# Shaping a minibinder against a PEP-CTERM domain protein

A binder that lies across a β-sheet has to cover exposed hydrophobic side chains without stranding the polar groups between them, and every buried amide or hydroxyl gives up water to join the interface. That was the problem posed by this site, a set of strands and flanking loops on a PEP-CTERM protein-sorting domain-containing protein from the Telluria group. All structures and binding outcomes described here were computed, and none was measured.

Target sequence: MTKLIKYCLAAALAFGSAQASAGYIDLSQVQDVSAVLEEASSYDFGHRIVTTAAPGAANNGFSDRYTFALTTSYQTNALMTSTLYSDNTGLVITGFNLRTGAGALVFAGSVNPLFDAADQAWEFAGDRALTSGSYYLEVTGYTTAADASYSGTLAINAVPEPTSLALMLGGLAVLGVAMRRRA

Starting binder, 65 residues: MEVIVIFIYGFKFDLFPIDVPDENAEDVDVELDFEGKTYKVRADLKKIDPKRKNPTVWVKYEESQ

A model of the two together, with the target as the first chain:
């Protein structure tokens, strides 16, 4: 075995085939959306995933993060869809979650079952307001297609400033958005 | 052809299946019932991905007068 052969990755790069050498490719991205989210009250997120692994390879995985900071309290709502092609290849989404900056789960997303014919759709609606602090939206999954994408929107709505703490404690107003999405 | 309209209204949204009889249509006018009110919108079908099993189109509704 020559010294140059131990650089299989370098040789594969020379032939444009370095991509399959390990059998697993981490496709994750991280984006800081702090500058946009509070000002626009929403952020359109997405990831087009292109891989050189053969279609159907289950180990082309990702754990995407869209990080942000909130300066006050907000209700949140989020929806995404992902590619599903007619041959049943596409992105397999395994999680759609809101987490604190430290990684604690705040809201767990779920698959939207309302339209059997729809592409994979995941959603969550917060049943309580987020307080000020650091958060991220997490999209996890893997691809079974060479070129597939997801897209979605994360929306926030400022919680009206309570005129009294008793009104806040007496009400469950934070749940209203989630219940409407089920109608 | 069934198309799923993803209707965005501020921080709220919902999914609406619609039937588009003309598969070559570049747009379609639809009425969507959202939160007890009917919204008339035009969905731009030129941006659908024809390779998808279930095509989707995003419609952001803005109340700017």
């Amino acid at each position: 075995m020559t010294k140059l052969i131990k650089y299989c990755l370098a040789a594969a790069l020379a032939f444009g085939s370095a991509q399959a050498s390990a059998g697993y490719i981490d496709l994750s991205q991280v984006q800081d959306v702090s500058a946009v989210l509070e000002e626009a009250s929403s952020y359109d997120f997405g990831h087009r995933i292109v891989t050189t692994a053969a279609p159907g390879a289950a180990n082309n995985g990702f754990s995407d993060r869209y990080t942000f900071a909130l300066t006050t309290s907000y209700q949140t709502n989020a929806l995404m869809t992902s590619t599903l092609y007619s041959d049943n290849t596409g992105l397999v989404i395994t999680g759609f979650n809101l987490r604190t900056g430290a990684g604690a789960l705040v809201f767990a997303g779920s698959v939207n079952p309302l339209f059997d014919a729809a592409d994979q759709a995941w959603e969550f609606a917060g049943d309580r307001a987020l307080t000020s602090g650091s958060y991220y939206l997490e999209v996890t999954g893997y691809t079974t297609a060479a070129d597939a994408s997801y897209s979605g929107t994360l929306a926030i709505n400022a919680v009206p400033e309570p005129t009294s703490l008793a009104l806040m404690l007496g009400g469950l107003a934070v749940l209203g958005v989630a219940m409407r999405r089920r109608a | 052809m069934e198309v799923i309209v993803i209707f965005i209204y501020g921080f709220k949204f919902d999914l609406f299946p619609i039937d588009v009889p003309d598969e070559n249509a570049e747009d379609v006018d639809v009425e969507l019932d959202f939160e007890g009110k009917t919204y008339k919108v035009r969905a731009d079908l030129k941006k659908i991905d024809p390779k998808r099993k279930n095509p989707t189109v995003w419609v952001k509704y803005e109340e700017s007068q």

In the starting model, the binder's Ile6, Phe13 and Leu15 covered a patch around target Leu79, Thr81 and Phe115. Binder Phe11 lay against target Asn77, while the binder loop from Lys51 to Asn54 met the target around Leu84. This design was the first reference, meaning the best design so far, on which each step was built.

1. F11Y with R52N was expected to leave binding about as it was. In their separate binder loops, Tyr11 kept the backbone hydrogen bond to target Asn77 and added a bond to Gln75, while Asn52 traded a salt bridge with target Asp119 and a bond to Ser82 for hydrogen bonds to Gln120 and the Leu84 backbone. Gains and losses may have balanced, and neither edit was kept.

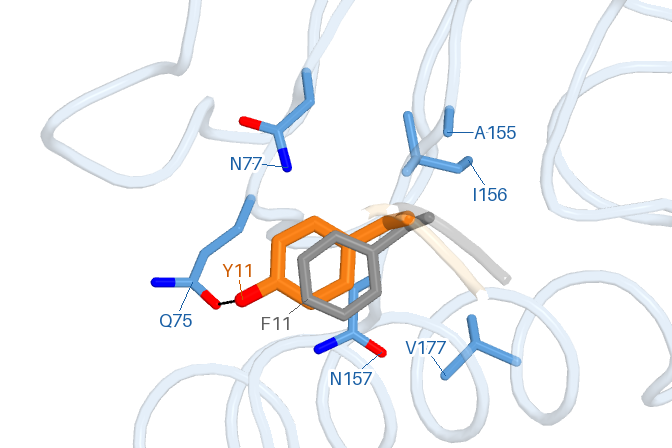
F11Y is shown with the old side chain gray, the new one orange and target residues, including Gln75 and Asn77, blue. In every panel, a dashed line is a polar contact in that particular model; a bond that most other predictions lack is treated as absent in the text.

2. For the variant with F11K and K12R, predicted binding was weaker than that of the reference. Binder Phe11 had rested on target Asn77 and Ala155 through Asn157, whereas its neighbor Lys12 had only grazed Asn77. Losing the ring was a plausible cause, but the variant could not be placed reliably enough to tell.

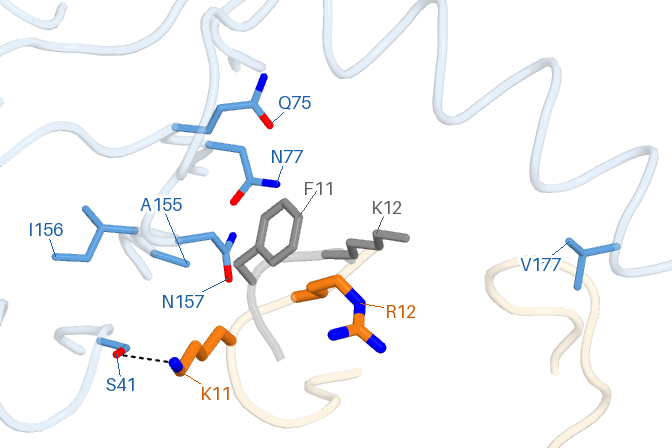
F11K and K12R are shown near target Asn77, Ala155 and Asn157.

3. Once F13I was introduced, the modelled interaction persisted much as before. On the binder's second strand, isoleucine lost the ring's contact with target Asn77 but still covered Ala78 and Leu79, suggesting that a branched hydrophobe sufficed. The reference retained Phe13.

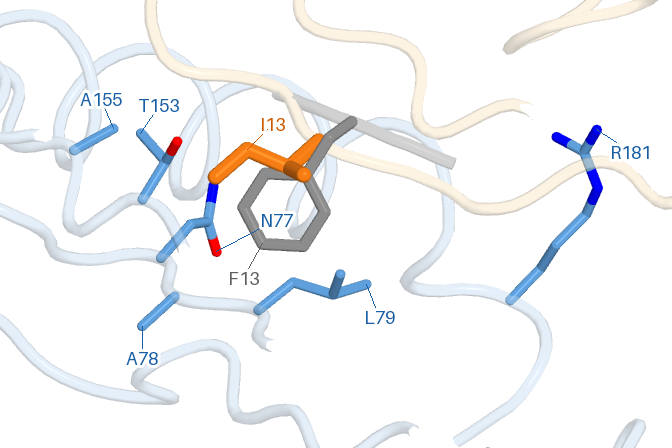
F13I is shown beside target Asn77, Ala78 and Leu79.

4. The T56H variant was predicted to be the stronger binder. Thr56, on the binder's fifth strand, had scarcely reached target Thr81 and Asp119. Histidine hydrogen-bonded to Thr81 and lay against both it and target Phe115, probably filling space that threonine had left open. This variant became the reference.

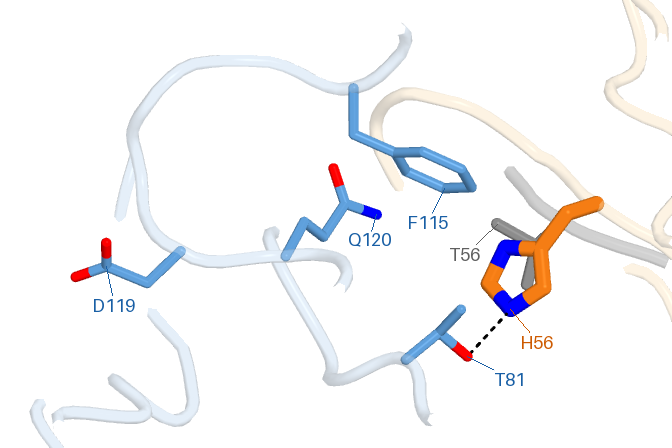
T56H is shown with target Thr81, Phe115 and Asp119.

5. Introducing F11N, K47I and R52A lowered the predicted affinity. Binder Asn11 found hydrogen bonds to target Ile156 and Asn157 but lost the packing and backbone bond at Asn77. Binder Ala52 gave up arginine's contact with target Thr83, and position 47 made no lasting contact in either form. The new polar bonds apparently did not repay the lost packing, although no edit was isolated.

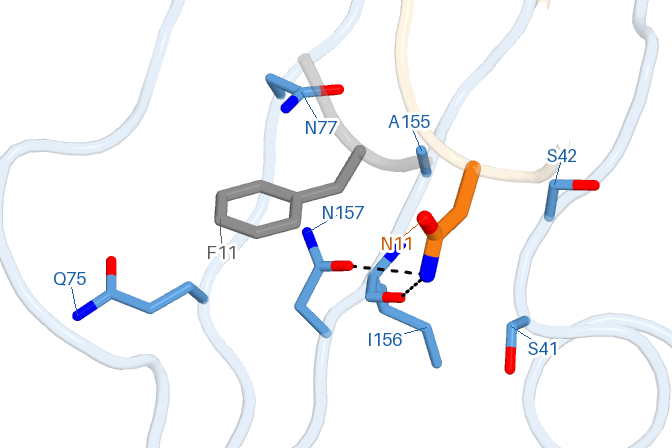
F11N is shown among target Ser41, Asn77, Ile156 and Asn157.

6. F11Y, L15F and R52Q together were expected to improve binding, and all were carried forward. Binder Tyr11 reproduced phenylalanine's contacts, Phe15 on the second strand lay against target Leu79, Asn112 and Phe115, and binder Gln52 hydrogen-bonded to target Gln120. The binder's Ile8 also reached target Leu79. A broader side chain at position 15 may have suited this largely hydrophobic patch, but the credit belonged to the combination.

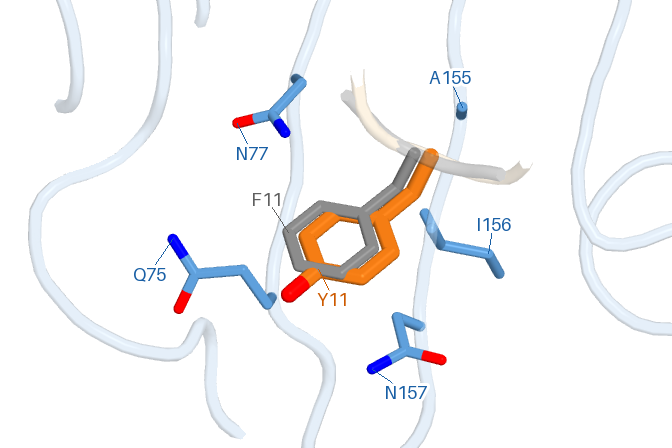
F11Y is shown with target Gln75, Asn77, Ala155 and Asn157.

7. With Y11G, F15S and H56A, computed binding was far weaker than that of the reference. Binder Gly11 lost the backbone bond to target Asn77, Ser15 bonded to target Asn112 but no longer covered Leu79 or Phe115, and binder Ala56 lost touch with target Thr81. Stripping these rings together presumably removed too much buried surface.

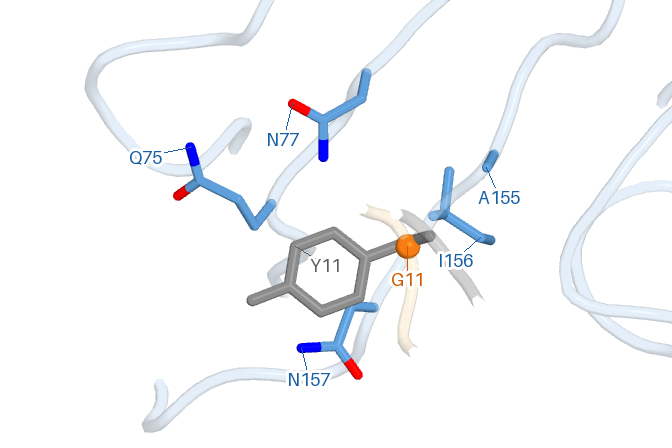
Y11G is shown near target Asn77, Ala155 and Asn157.

8. Once Y11T was introduced, the predicted interaction weakened. Threonine kept the backbone bond to target Asn77 and added a hydrogen bond to Asn157, yet no longer packed against Gln75 or Asn77. This single edit suggested that the ring itself mattered, as a flat face against the target's amides.

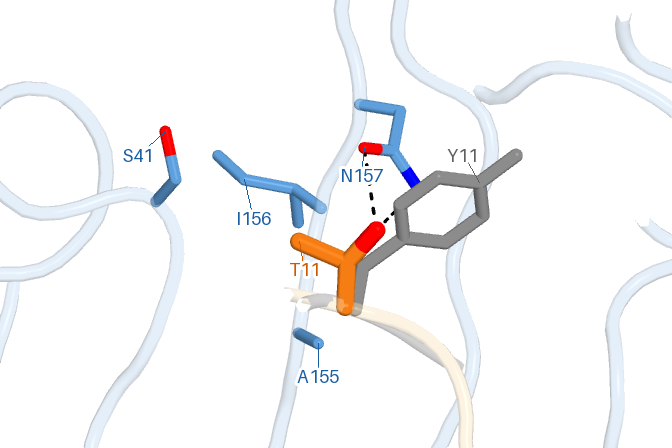
Y11T is shown near target Ala155 and Asn157, with the old binder laid onto the new pose.

9. The variant carrying K53H and N54F was modelled as a much weaker binder. In the binder loop, His53 preserved the backbone pairing with target Leu84 but lost lysine's hydrogen bond to Asn88. Binder Phe54 lost the bond to target Gln120 and pressed against Phe115 and Asp119. Either missing bond, or a nonpolar ring beside a carboxylate, could have contributed.

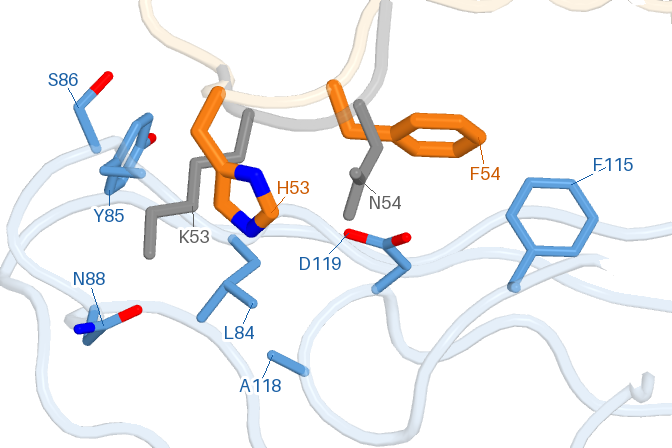
K53H and N54F are shown with target Leu84, Asn88, Phe115 and Asp119.

10. Introducing I4K left the predicted affinity about level, and the edit was not kept. On the binder's first strand, lysine touched target Leu114 and Phe115 as isoleucine had, probably through its methylene groups.

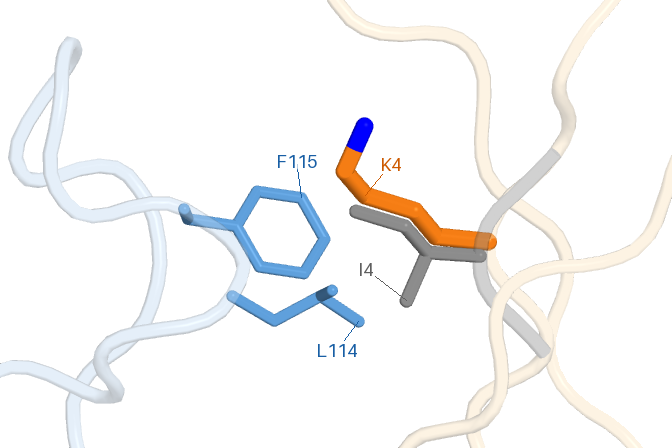
I4K is shown beside target Leu114 and Phe115.

11. I6L, K51V and H56R were expected to weaken binding. Binder Leu6 settled on target Leu79, Val51 gained a backbone bond to target Ser86, and Arg56 added a bond to target Ser82 and a salt bridge with Asp119. However, binder Gln52 and Asn54 both lost their bonds to target Gln120. That loss, or the cost of desolvating arginine, may have outweighed the gains.

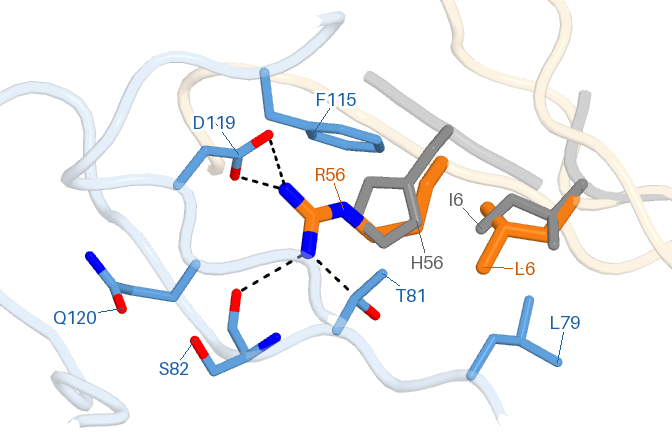
H56R and I6L are shown with target Leu79, Thr81, Ser82 and Asp119.

12. Predicted binding of the H56Y variant was on par with the reference. Tyrosine made the same hydrogen bond to target Thr81 and the same contacts with Thr81 and Phe115, so either polar ring seemed to serve. The binder kept His56.

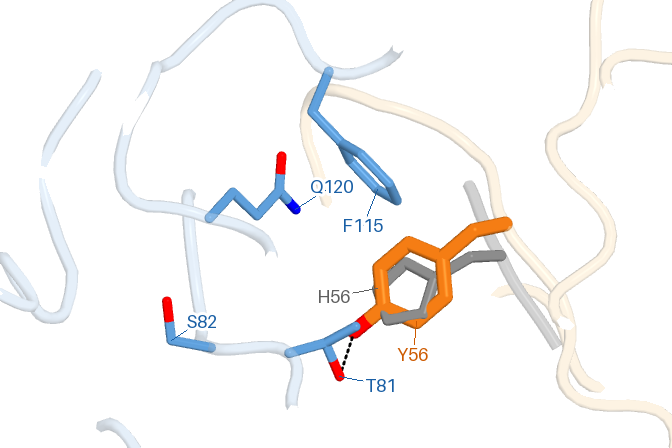
H56Y is shown with target Thr81 and Phe115.

13. With F15Y introduced, the modelled interaction remained about as strong. Tyrosine added a hydrogen bond to target Glu123 and contact with Leu114, while binder Gln52 lost its bond to target Gln120. The new bond may merely have replaced bonds to water, and Phe15 stayed in the reference.

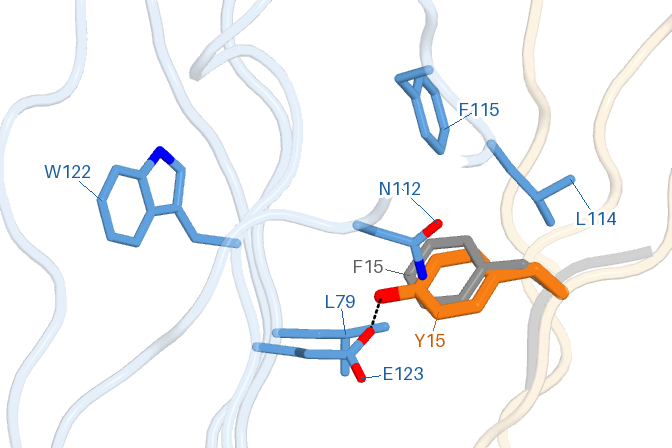
F15Y is shown among target Leu79, Asn112, Phe115 and Glu123.

14. The N54H variant was predicted to be neither stronger nor weaker, and was set aside. Histidine lost the hydrogen bond to target Gln120 but stayed against it and Phe115, and also reached Asp116. That bond alone therefore seemed unlikely to explain step 9.

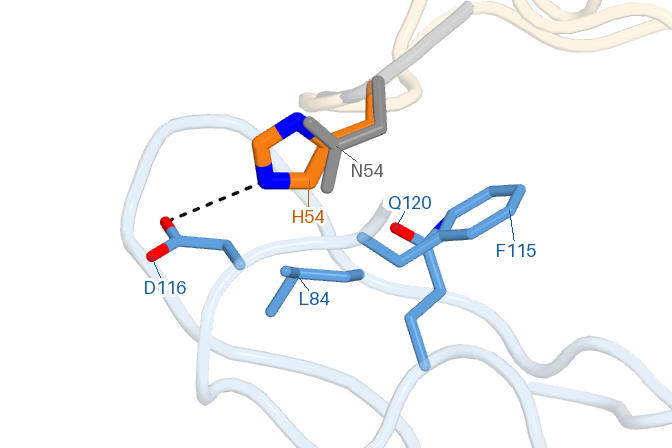
N54H is shown with target Phe115, Asp116 and Gln120.

15. Introducing Y11G, F15Q and H56I sharply lowered the predicted affinity. No trustworthy arrangement of the complex emerged, so new contacts could not be read. As in step 7, the edits removed the rings that had covered target Asn77, Leu79, Thr81 and Phe115, which was the likely cause.

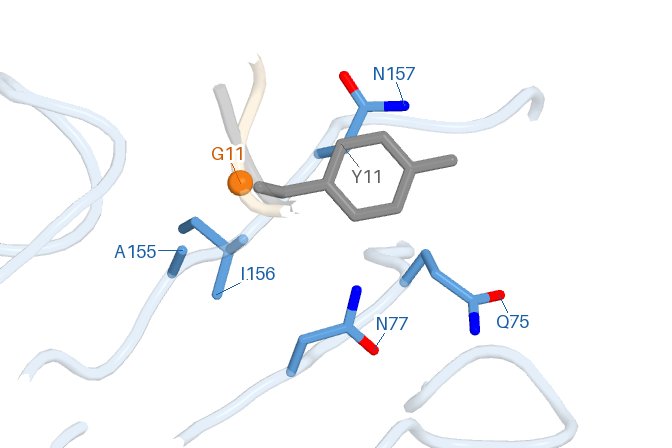
Y11G is shown near target Asn77 and Asn157, with the variant laid onto the earlier design's pose.

16. D27S with K51E was expected to improve binding, and this variant became the reference. Binder Glu51 stayed against target Tyr85 and gained a main-chain hydrogen bond with Ser86, although binder His56 lost its bond to target Thr81. Position 27, on the binder's third strand, had no persistent contact before or after. The loop may have seated better, but Val51 had made the same bond in step 11, so the contacts did not fully explain the gain.

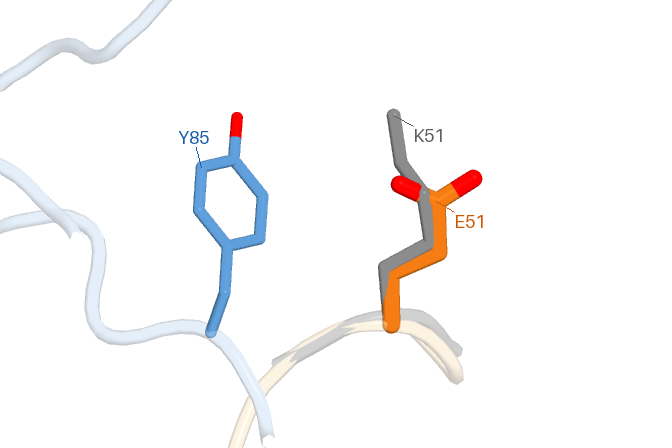
K51E is shown beside target Tyr85.

17. The variant with I6W and W58L was predicted to be by far the weaker binder. Binder Trp58 had covered target Leu79 and Thr81 from the fifth strand, whereas leucine only brushed Thr153. The new Trp6, on the first strand, reached target Leu79, Met80 and Gly152, but binder Ile8 left target Leu79 and Gln52 left target Leu84. A gap at position 58, crowding at position 6, or both could have been responsible.

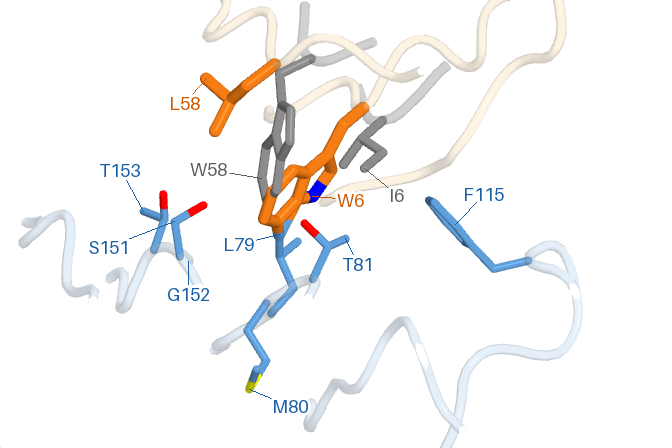
I6W and W58L are shown with target Leu79, Met80, Thr81, Gly152 and Thr153.

The best design overall came from step 16 and carried F11Y, L15F, D27S, K51E, R52Q and T56H. It was predicted to bind far better than the start, with a confidently modelled interface.

Final sequence: MEVIVIFIYGYKFDFFPIDVPDENAESVDVELDFEGKTYKVRADLKKIDPEQKNPHVWVKYEESQ

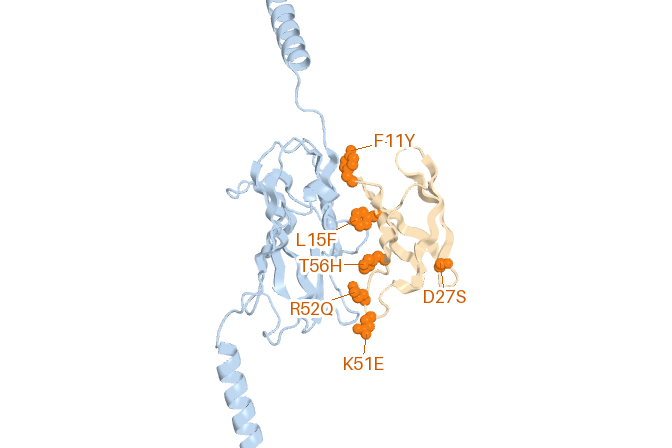
The final complex is shown with the target pale blue, the binder pale orange and side chains that differ from the start as orange spheres.

The predictions favored a binder that covered target Leu79, Thr81 and Phe115 with broad side chains: phenylalanine or tyrosine at binder position 15, histidine or tyrosine at 56, and probably tryptophan at 58, which was never changed alone. They also favored an aromatic ring at binder position 11, against target Asn77 and Asn157, with its backbone hydrogen bond intact. Binder positions 4 and 13 were more tolerant, accepting lysine and isoleucine respectively.

In the binder loop, the favored arrangement paired the backbones of Glu51 and Lys53 with target Ser86 and Leu84, alongside binder Gln52 and a polar residue at 54. The predictions argued against shrinking the interface rings together, moving tryptophan from 58 to 6, or combining K53H with N54F. Extra hydrogen bonds or salt bridges did not reliably improve modelled binding, particularly where packing was given up to make them.